The target is a four-helix bundle copper-binding protein from Bacillales, possibly one domain of a longer chain: MIVRACNHCYDACLKEEHVNMMLESIRLDRECADICSFLAQAIGRGTPFISELAKVCDKICESCGNECKKHDHEQCQKCAEACL

The starting binder is a nanobody of 125 residues: QVQLQESGGGLVQAGGSLRLSCAASGRTSSLLSMGWFRKAPGKEREFVAAIRLYSGRTYYADSVKGRFAFSRDNAKNTVYLQMNSLKPEDTAVYYCVAADLAHNVRYMDEYPSYWGQGTQVTVSS

The predicted pose of the binder on its target:
């Protein structure tokens, strides 16, 4: 859900008329989707680094959610809800 | 692969307190979050509270904020829910839930998650 919501928000924001006002959301959407996807794969492989990865993932998700909630676009609000 | 066992339910008068426990066993090192949902007769299952295990961030439903509080004992793989100022509306079966995926913890009932069998909490007026 987080990965899908962030990837959708990434794509939708790039298509907005005022994309230049959304650049930080776009950057964090990508980082959030990537870290959450990596964490899921690392857990499946039995990573010895789950504590470090989970803390980073939580922090990136918080940053992404807080940035996205600044924007009234539906994709941004849904992304913020998924991350927070 | 993960087993959850709730305890601490019971009957209490309105205004009273209970502490629920949830002990996790099995492959607990993969867990990212734990939480509580409740189901009352004639109502939908609802989110109560959750914690992200590694950051320690907690989440509460609006109906329980200020009255319910998480704590945990990492050495025993156990989380606790302290329930204060209980109301008849809090009467429900309380389920412990845990997840090994990064999802919005308020929606752990919509994703593959581990569930306990539930413990009854009854609040009399």
């Amino acid at each position: 859900m987080i990965v899908r919501a962030c990837n959708h928000c990434y794509d939708a924001c790039l298509k907005e008329e005022h994309v230049n006002m959304m650049l930080e959301s776009i950057r964090l959407d990508r980082e959030c989707a990537d870290i959450c996807s990596f964490l899921a794969q690392a857990i499946g492989r039995g990573t010895p680094f789950i504590s470090e990865l989970a803390k980073v993932c939580d922090k990136i998700c918080e940053s992404c959610g807080n940035e996205c909630k600044k924007h009234d676009h539906e994709q941004c609000q849904k992304c913020a809800e998924a991350c927070l | 692969q993960v087993q959850l066992q709730e305890s601490g339910g019971g009957l209490v008068q309105a205004g009273g307190s209970l502490r629920l426990s949830c002990a996790a066993s099995g492959r607990t090192s993969s867990l990212l979050s734990m939480g509580w949902f409740r189901k009352a007769p004639g109502k939908e299952r609802e989110f109560v509270a959750a914690i992200r295990l590694y950051s320690g961030r907690t989440y509460y439903a609006d109906s329980v904020k200020g009255r319910f509080a998480f704590s945990r004992d990492n050495a025993k793989n156990t989380v606790y829910l302290q329930m204060n100022s209980l109301k008849p509306e809090d009467t429900a079966v309380y389920y412990c839930v845990a997840a090994d995926l990064a999802h919005n913890v308020r929606y752990m009932d919509e994703y593959p998650s581990y569930w306990g069998q539930g413990t009854q909490v009854t609040v009399s007026s």

The site lies mostly on the target's helices. It includes a largely nonpolar patch of L39, I43, I50 and A54, the acidic residues D58, E62 and E81, the cysteines C36, C57 and C61, and the chain ends at M1 and L84. The nanobody reaches it with all three CDR loops, and residues are numbered sequentially along each chain, without an antibody numbering scheme.

Every structure and outcome here comes from computation, and none from an experiment. Each variant is built on, and compared with, the best design so far, called the parent sequence.

## Threonine at 32

Is predicted binding gained or reduced with L32->T? Reduced, and by a lot. In the parent sequence, L32 of CDR1 rests against the target's L39, I43 and I50, whereas the variant cannot be placed on the target with confidence. Threonine is shorter and brings a hydroxyl to a greasy patch, where it probably finds nothing to replace the water it gives up. The leucine stays.

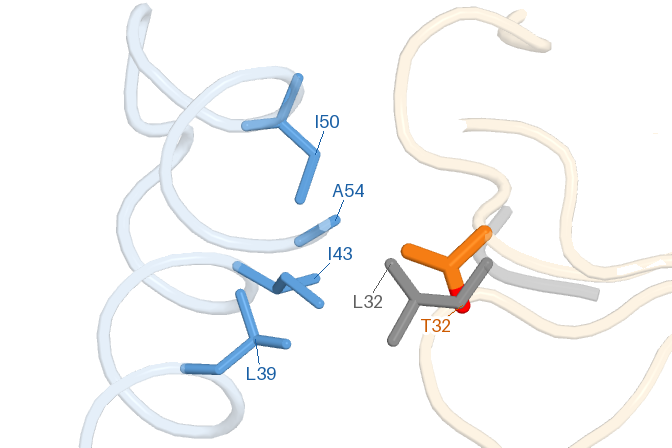
L32->T beside target L39, I43, I50 and A54, with the old side chain in gray, the new one in orange and the target's residues in blue. The close-ups each come from a single predicted structure, whose polar contacts are dashed; the discussion ignores those that don't recur across predictions.

## Threonine at 54

If the parent sequence acquires Y54->T, which way does predicted binding move? Steeply downward. The binder's Y54, in CDR2, lies on the target's I50, S51 and A54, and with threonine no reliable pose emerges. A flat ring can cover these neighboring helix residues, which a short, branched side chain presumably cannot do. The replacement is dropped.

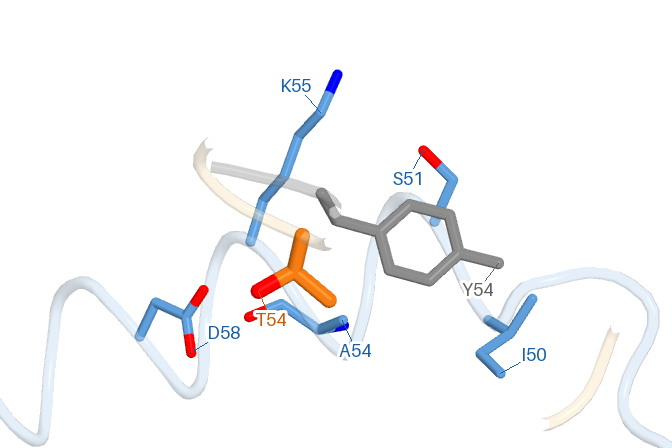
Y54->T, with the variant laid onto the parent's pose, near target I50, S51, A54, K55 and D58.

## Histidine at 54

Is the Y54->H variant likely to gain or lose affinity for the target? It is predicted to gain. Histidine keeps the tyrosine's contact with the target's S51 and A54, gives up I50 and adds a hydrogen bond to S51. It offers a smaller ring with nitrogens that can donate or accept such bonds, which plausibly suits a surface mixing a serine with an alanine. This variant becomes the parent sequence.

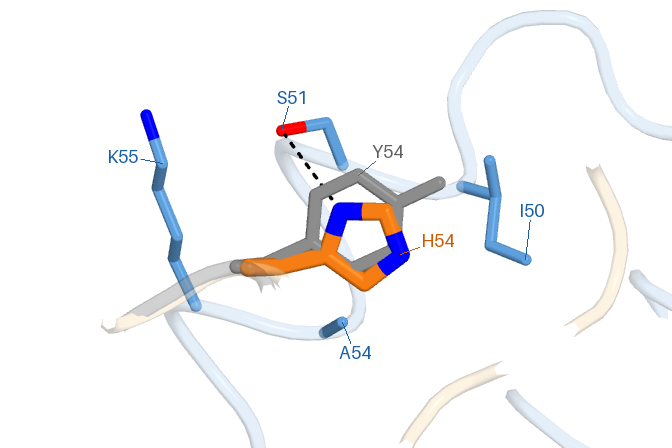
Y54->H next to target I50, S51, A54 and K55.

## Alanine at 55

Is it true that the S55->A variant and the parent sequence bind about equally? No, the variant is predicted to bind better. The binder's S55, in CDR2, touches the target's D58 and forms a hydrogen bond with it, while alanine only grazes K55 and D58. Elsewhere, the binder's N104 gains a backbone-to-backbone hydrogen bond with the target's A82.

The local contacts do not explain the gain. One possibility is that the serine's bond, which competes with water, is worth little. A55 joins H54 in the parent sequence.

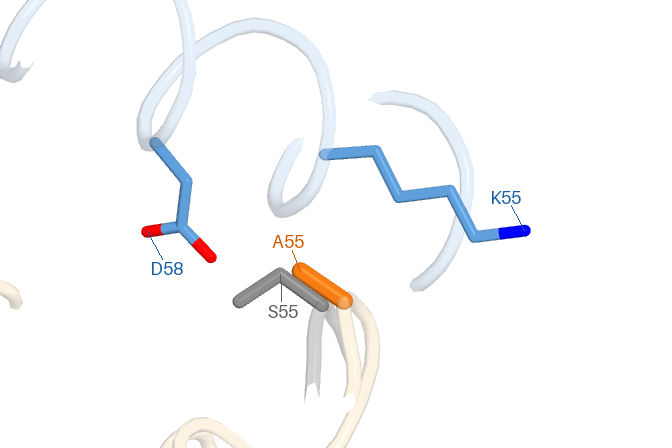
S55->A beside target K55 and D58.

## Phenylalanine at 104

Would the N104->F variant outperform the parent sequence? No, it is predicted to bind far worse. N104, in CDR3, hydrogen-bonds to the backbone of the target's E81 and A82 and lies against A82 and L84. Phenylalanine still touches A82 and L84, but the hydrogen bonds disappear, as do those from the binder's R27 and R106 to the backbone of the target's I43 and L84. The end of this helix seems to need a partner for its backbone more than it needs nonpolar cover, and N104 is kept.

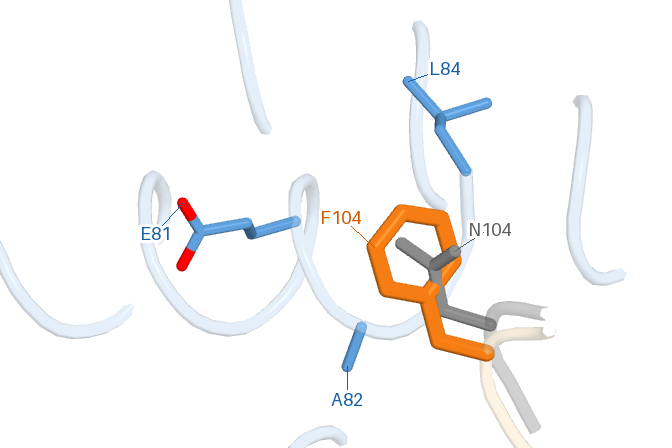
N104->F near target E81, A82 and L84.

## Tryptophan at 54

Does H54->W raise or lower predicted binding? It lowers it sharply. In the current parent sequence, the binder's H54 sits on the target's I50, S51 and A54, but the tryptophan variant finds no dependable position. Being aromatic is evidently not enough. With threonine also faring badly, the likely reading is that a single ring fits here and a fused double ring is too bulky. Histidine remains.

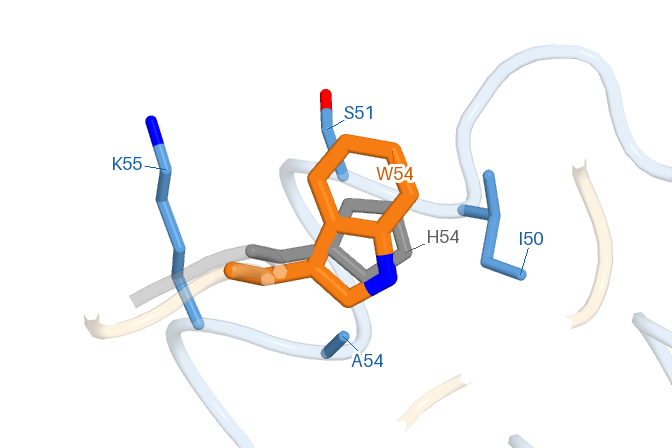
H54->W among target I50, S51, A54 and K55.

## Tyrosine at 54

Suppose the parent sequence takes H54->Y, restoring the starting residue: where does binding go? Downward, according to the prediction. Both rings touch the target's I50, S51 and A54, and the binder's A55 even settles closer to D58 in the variant, so the contacts do not account for the loss.

Histidine thus beats tyrosine with either serine or alanine next door. Its hydrogen bond to S51 is absent from this parent's model, so its compact shape may matter more than that bond. H54 stays.

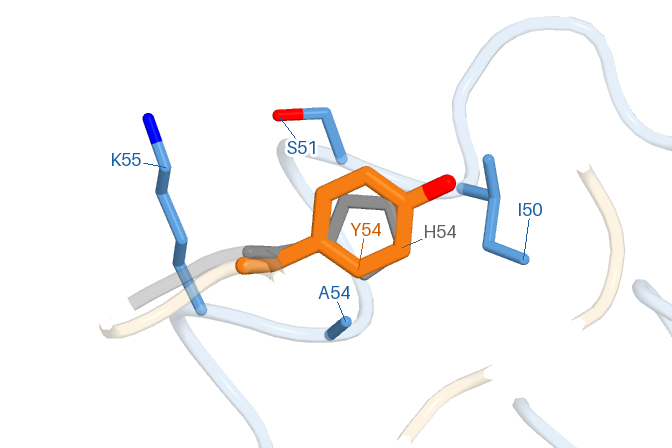
H54->Y alongside target I50, S51, A54 and K55.

## Positions 31, 100 and 104

Should a variant carrying L31->G, D100->S and N104->Y gain or lose affinity? It is expected to lose a great deal. In the parent sequence, L31 of CDR1 and D100 of CDR3 only brush the target's I50 and I43, respectively, while N104 bonds to the backbone of E81 and A82. The variant has no trustworthy pose.

Tyrosine at 104 may repeat the trouble seen with phenylalanine, and glycine may loosen CDR1, but the effects cannot be separated. None of the replacements is kept.

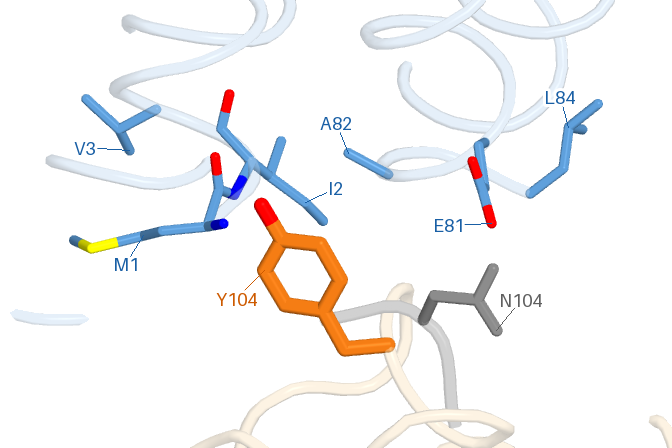
N104->Y, with the variant laid onto the parent's pose, near target M1, I2, V3, E81, A82 and L84.

## Methionine at 101

Can we say that the L101->M variant and the parent sequence bind about equally? Yes, the prediction puts them level. L101, in CDR3, makes only glancing contact with the target's A40, and methionine makes equally light contact with M1. Exchanging nonpolar side chains of similar size probably costs little when neither is closely engaged. The parent sequence is unchanged.

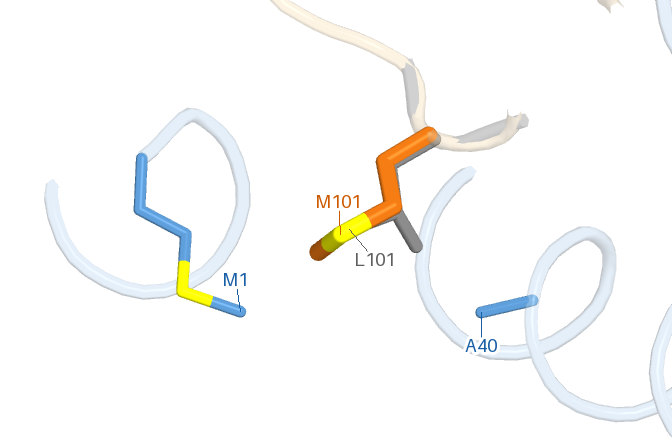
L101->M with target M1 and A40.

## Isoleucine at 32

Would the L32->I variant outdo the parent sequence? No, the two are predicted to tie. The binder's leucine reaches the target's L39, I43 and I50, whereas isoleucine keeps only I50. The binder's A55 gains closer contact with D58, but the salt bridge from its R57 to the target's E62 is lost, along with the backbone bond between N104 and the target's A82.

The contacts alone would suggest a loss. Set beside threonine, the tie implies that nonpolar bulk matters more at 32 than exact shape. Leucine is retained.

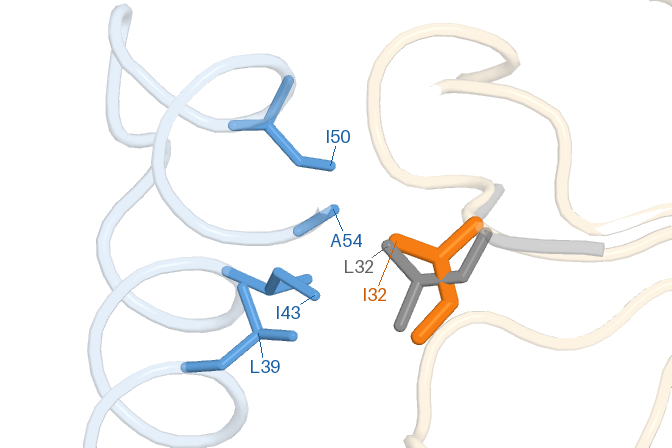
L32->I beside target L39, I43, I50 and A54.

## Proline at 103

Is binding gained or reduced with H103->P? The prediction is a large reduction. H103, in CDR3, only skims the target's I2 and A82, and proline is just as loosely engaged with I2, C57 and D58. The binder's R52 and A55 press closer to D58, but its R27 and N104 lose their hydrogen bonds to the backbone of the target's I43 and A82.

Proline restricts the backbone and has no amide hydrogen, so it may distort the loop that presents N104. A residue can matter even when it hardly meets the target, and H103 stays.

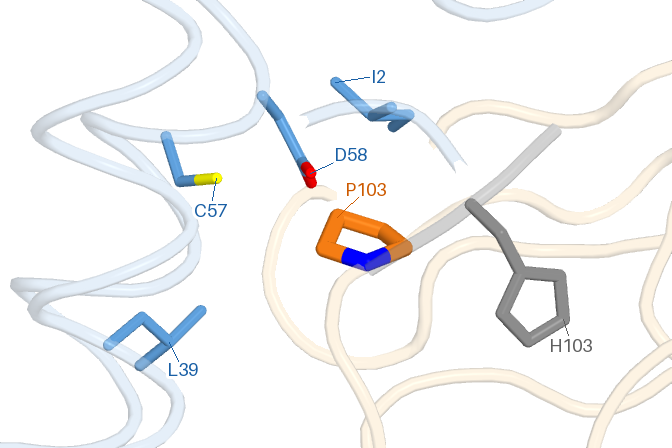
H103->P near target I2, L39, C57 and D58.

## Positions 29, 31 and 57

With S29->A, L31->T and R57->Y together, which way does predicted binding move? A long way down. In CDR1, position 29 keeps its faint contact with the target's I50, while position 31 loses its own. In CDR2, R57 gives up its salt bridge to the target's E62, and tyrosine lies along D58, K59 and E62 instead.

The binder's R52 and H54 gain contacts, including a hydrogen bond from H54 to the target's S51. However, its R27 and N104 lose their bonds to I43 and A82, and its Y111 leaves M1. Removing a positive charge near an acidic surface could contribute, though no replacement can be singled out. The variant is set aside.

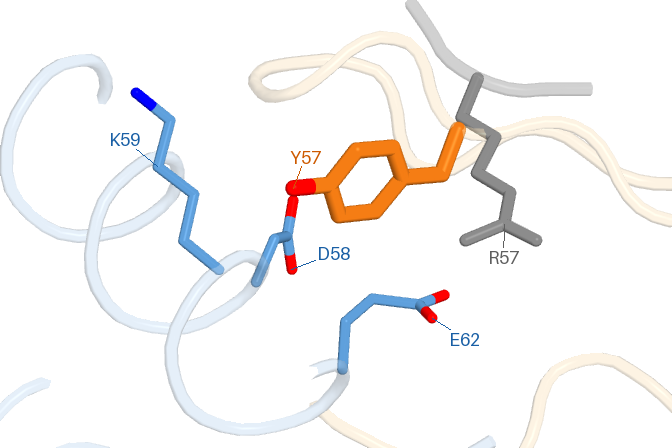
R57->Y along target D58, K59 and E62.

## Histidine at 55

Is the A55->H variant likely to gain or lose affinity? It is predicted to lose. The binder's alanine lightly touches the target's K55 and D58, while histidine leans on D58, and the backbone bond from the binder's N104 to the target's A82 disappears. Since alanine outperforms both serine and histidine, this position appears to prefer a small, nonpolar side chain to a polar one engaging D58. A55 is kept.

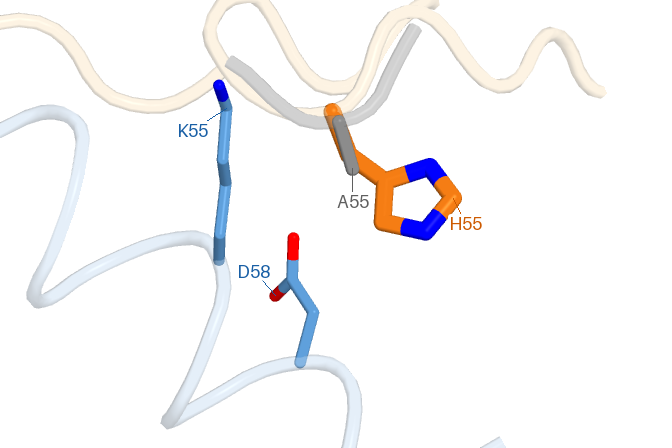
A55->H next to target K55 and D58.

## Positions 52, 54 and 106

Does a variant with R52->N, H54->N and R106->T bind about as well as the parent sequence? No, its predicted binding is far weaker. In the parent, R52 of CDR2 forms a salt bridge with the target's D58, H54 covers I50, S51 and A54, and R106 of CDR3 bonds to the backbone of L84. None of the new residues holds a lasting contact, and the nanobody adopts a different pose.

Losing a ring and two long, positive side chains at once probably removes too much support, though their shares are unknown. The parent sequence stands.

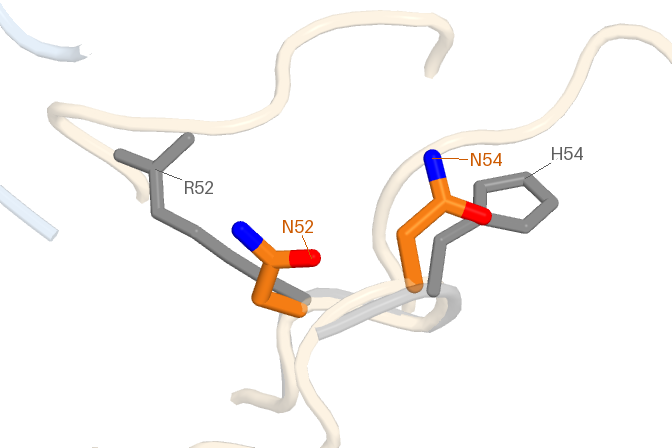
R52->N and H54->N, with the parent binder laid onto the new pose and no target residue near enough to be drawn.

## Arginine at 31

Would the L31->R variant beat the parent sequence? No, it is predicted to fall far behind. The binder's L31 has only a marginal contact with the target's I50, yet with arginine no convincing complex forms. A long, charged side chain may be hard to accommodate beside the nonpolar patch, or leucine may help shape CDR1. Either would fit the poor showing of the combinations containing glycine or threonine here. L31 remains.

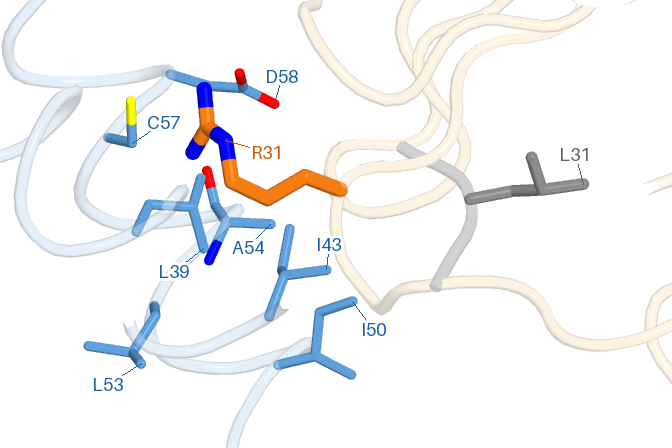
L31->R, with the variant laid onto the parent's pose, near target L39, I43, I50, L53, A54, C57 and D58.

## Positions 100, 102 and 107

Is predicted binding gained or reduced with D100->N, A102->R and Y107->R, all in CDR3? Gained. Position 100 still only brushes the target's I43. Where A102 just reaches I2, C36 and C57, arginine lies along C36, C57 and C61, forms a salt bridge with D58 and hydrogen-bonds to the backbone of C83. At 107, tyrosine's hydrogen bond and packing with the target's E81 give way to a salt bridge.

The binder's R52 loses its own salt bridge to D58, though it rests against that residue, as A55 now does. R52 also bonds to the backbone of the target's L84 in place of R106, and N104 loses its bond to A82.

Each replacement makes the loop more positive, which plausibly suits D58 and E81, and arginine's long stem can cover the cysteines. The credit belongs to the set, since none is tested alone, and all three enter the parent sequence.

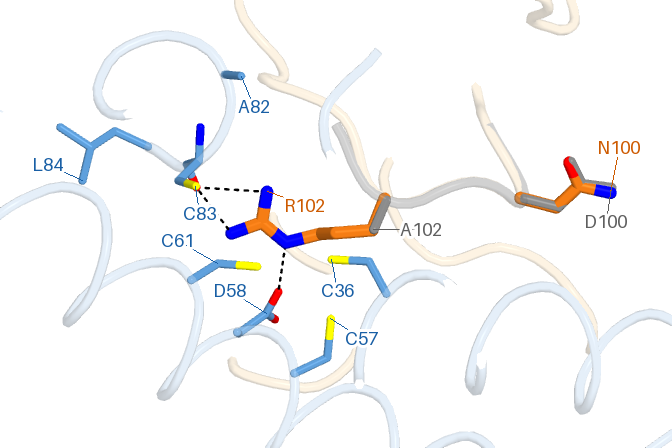
A102->R and D100->N with target C36, C57, D58, C61, A82, C83 and L84.

## Positions 29, 32 and 107

If the parent sequence acquires S29->L, L32->R and R107->L, where does predicted binding go? Sharply down. In the parent, S29 grazes the target's I50, L32 nestles against L39, I43 and I50, and R107 pairs with E81. The variant cannot be positioned with any confidence. It puts a charge at the nonpolar patch and removes the charge facing E81, and either could be damaging, as could the added bulk at 29. None of these is carried forward.

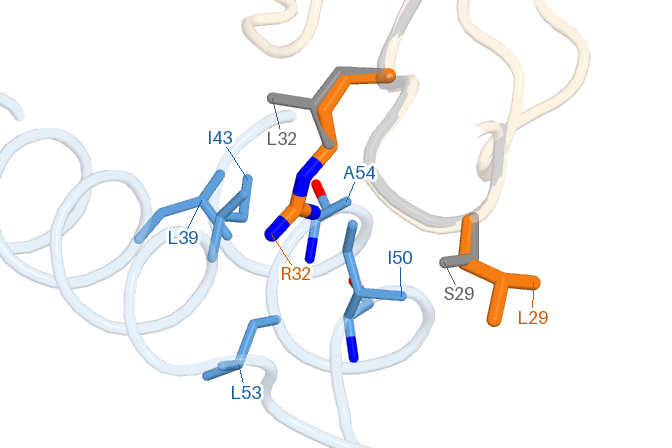
L32->R and S29->L, with the variant laid onto the parent's pose, near target L39, I43, I50, L53 and A54.

## Position 101 in the altered CDR3

With arginines now at 102 and 107, is the L101->M variant likely to gain or lose affinity? Neither, as predicted affinity holds about steady. Once more, leucine's light touch on the target's A40 becomes methionine's light touch on M1. The same result in two backgrounds suggests that this position is indifferent between these side chains. L101 stays.

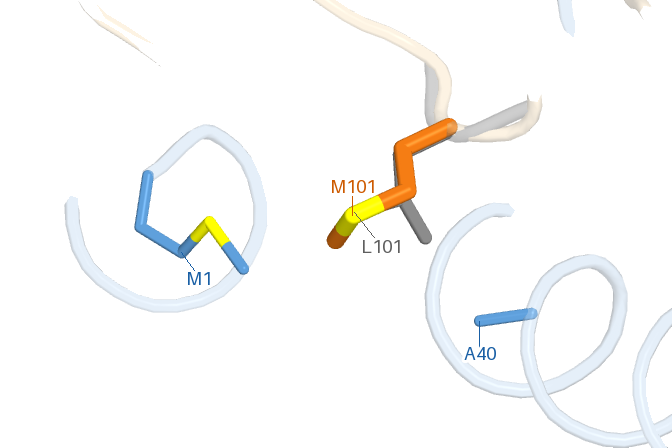
L101->M in the altered CDR3, with target M1 and A40.

## Lysine at 104

Is it true that the N104->K variant and the parent sequence bind about equally? No, the variant is predicted to bind worse. The binder's asparagine hydrogen-bonds to the backbone of the target's E81, whereas lysine lies against E81 and forms a salt bridge with its side chain. The binder's R52 also loses its bond to the backbone of L84.

R107 already pairs with E81, so another positive charge may add little. As with phenylalanine, the loss suggests that a short amide suits the target's backbone here. N104 is kept.

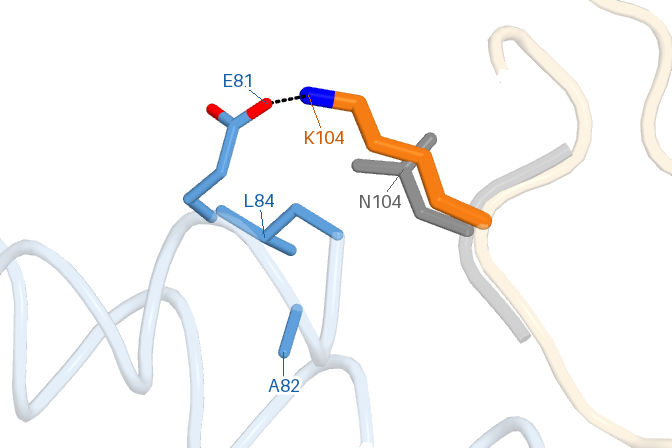
N104->K beside target E81, A82 and L84.

## What the target wants

The best design overall carries Y54->H, S55->A, D100->N, A102->R and Y107->R. It is predicted to bind far better than the starting nanobody, with a confidently modelled interface.

Its sequence is: QVQLQESGGGLVQAGGSLRLSCAASGRTSSLLSMGWFRKAPGKEREFVAAIRLHAGRTYYADSVKGRFAFSRDNAKNTVYLQMNSLKPEDTAVYYCVAANLRHNVRRMDEYPSYWGQGTQVTVSS

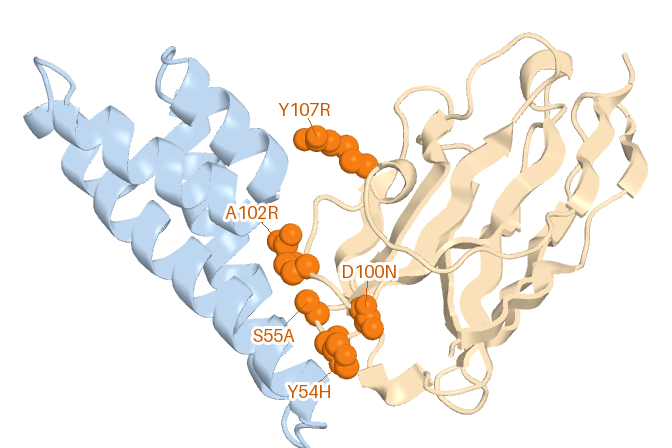
The whole final complex, with the target in pale blue, the binder in pale orange and the side chains that differ from the start as orange spheres.

The predictions favor a sizeable nonpolar side chain at binder position 32, leucine or isoleucine, for the patch formed by the target's L39, I43 and I50, with leucine kept at 31. In CDR2 they favor histidine's compact ring at 54, over the target's S51 and A54, and a small alanine at 55. In CDR3 they favor asparagine at 104 for the backbone of E81, while Y111 rests on the target's M1.

Around the target's acidic residues they favor arginines: R52 against D58 and the backbone of L84, R57 at E62, R102 across the cysteines to D58, and R107 at E81. The support for these comes only from combined replacements, as does that for N100.

The predictions argue against threonine at 32, threonine or tryptophan at 54, histidine at 55, proline at 103 and phenylalanine at 104. They also favor positive charge only in particular places, since both arginine at 31 and lysine at 104 weaken modelled binding.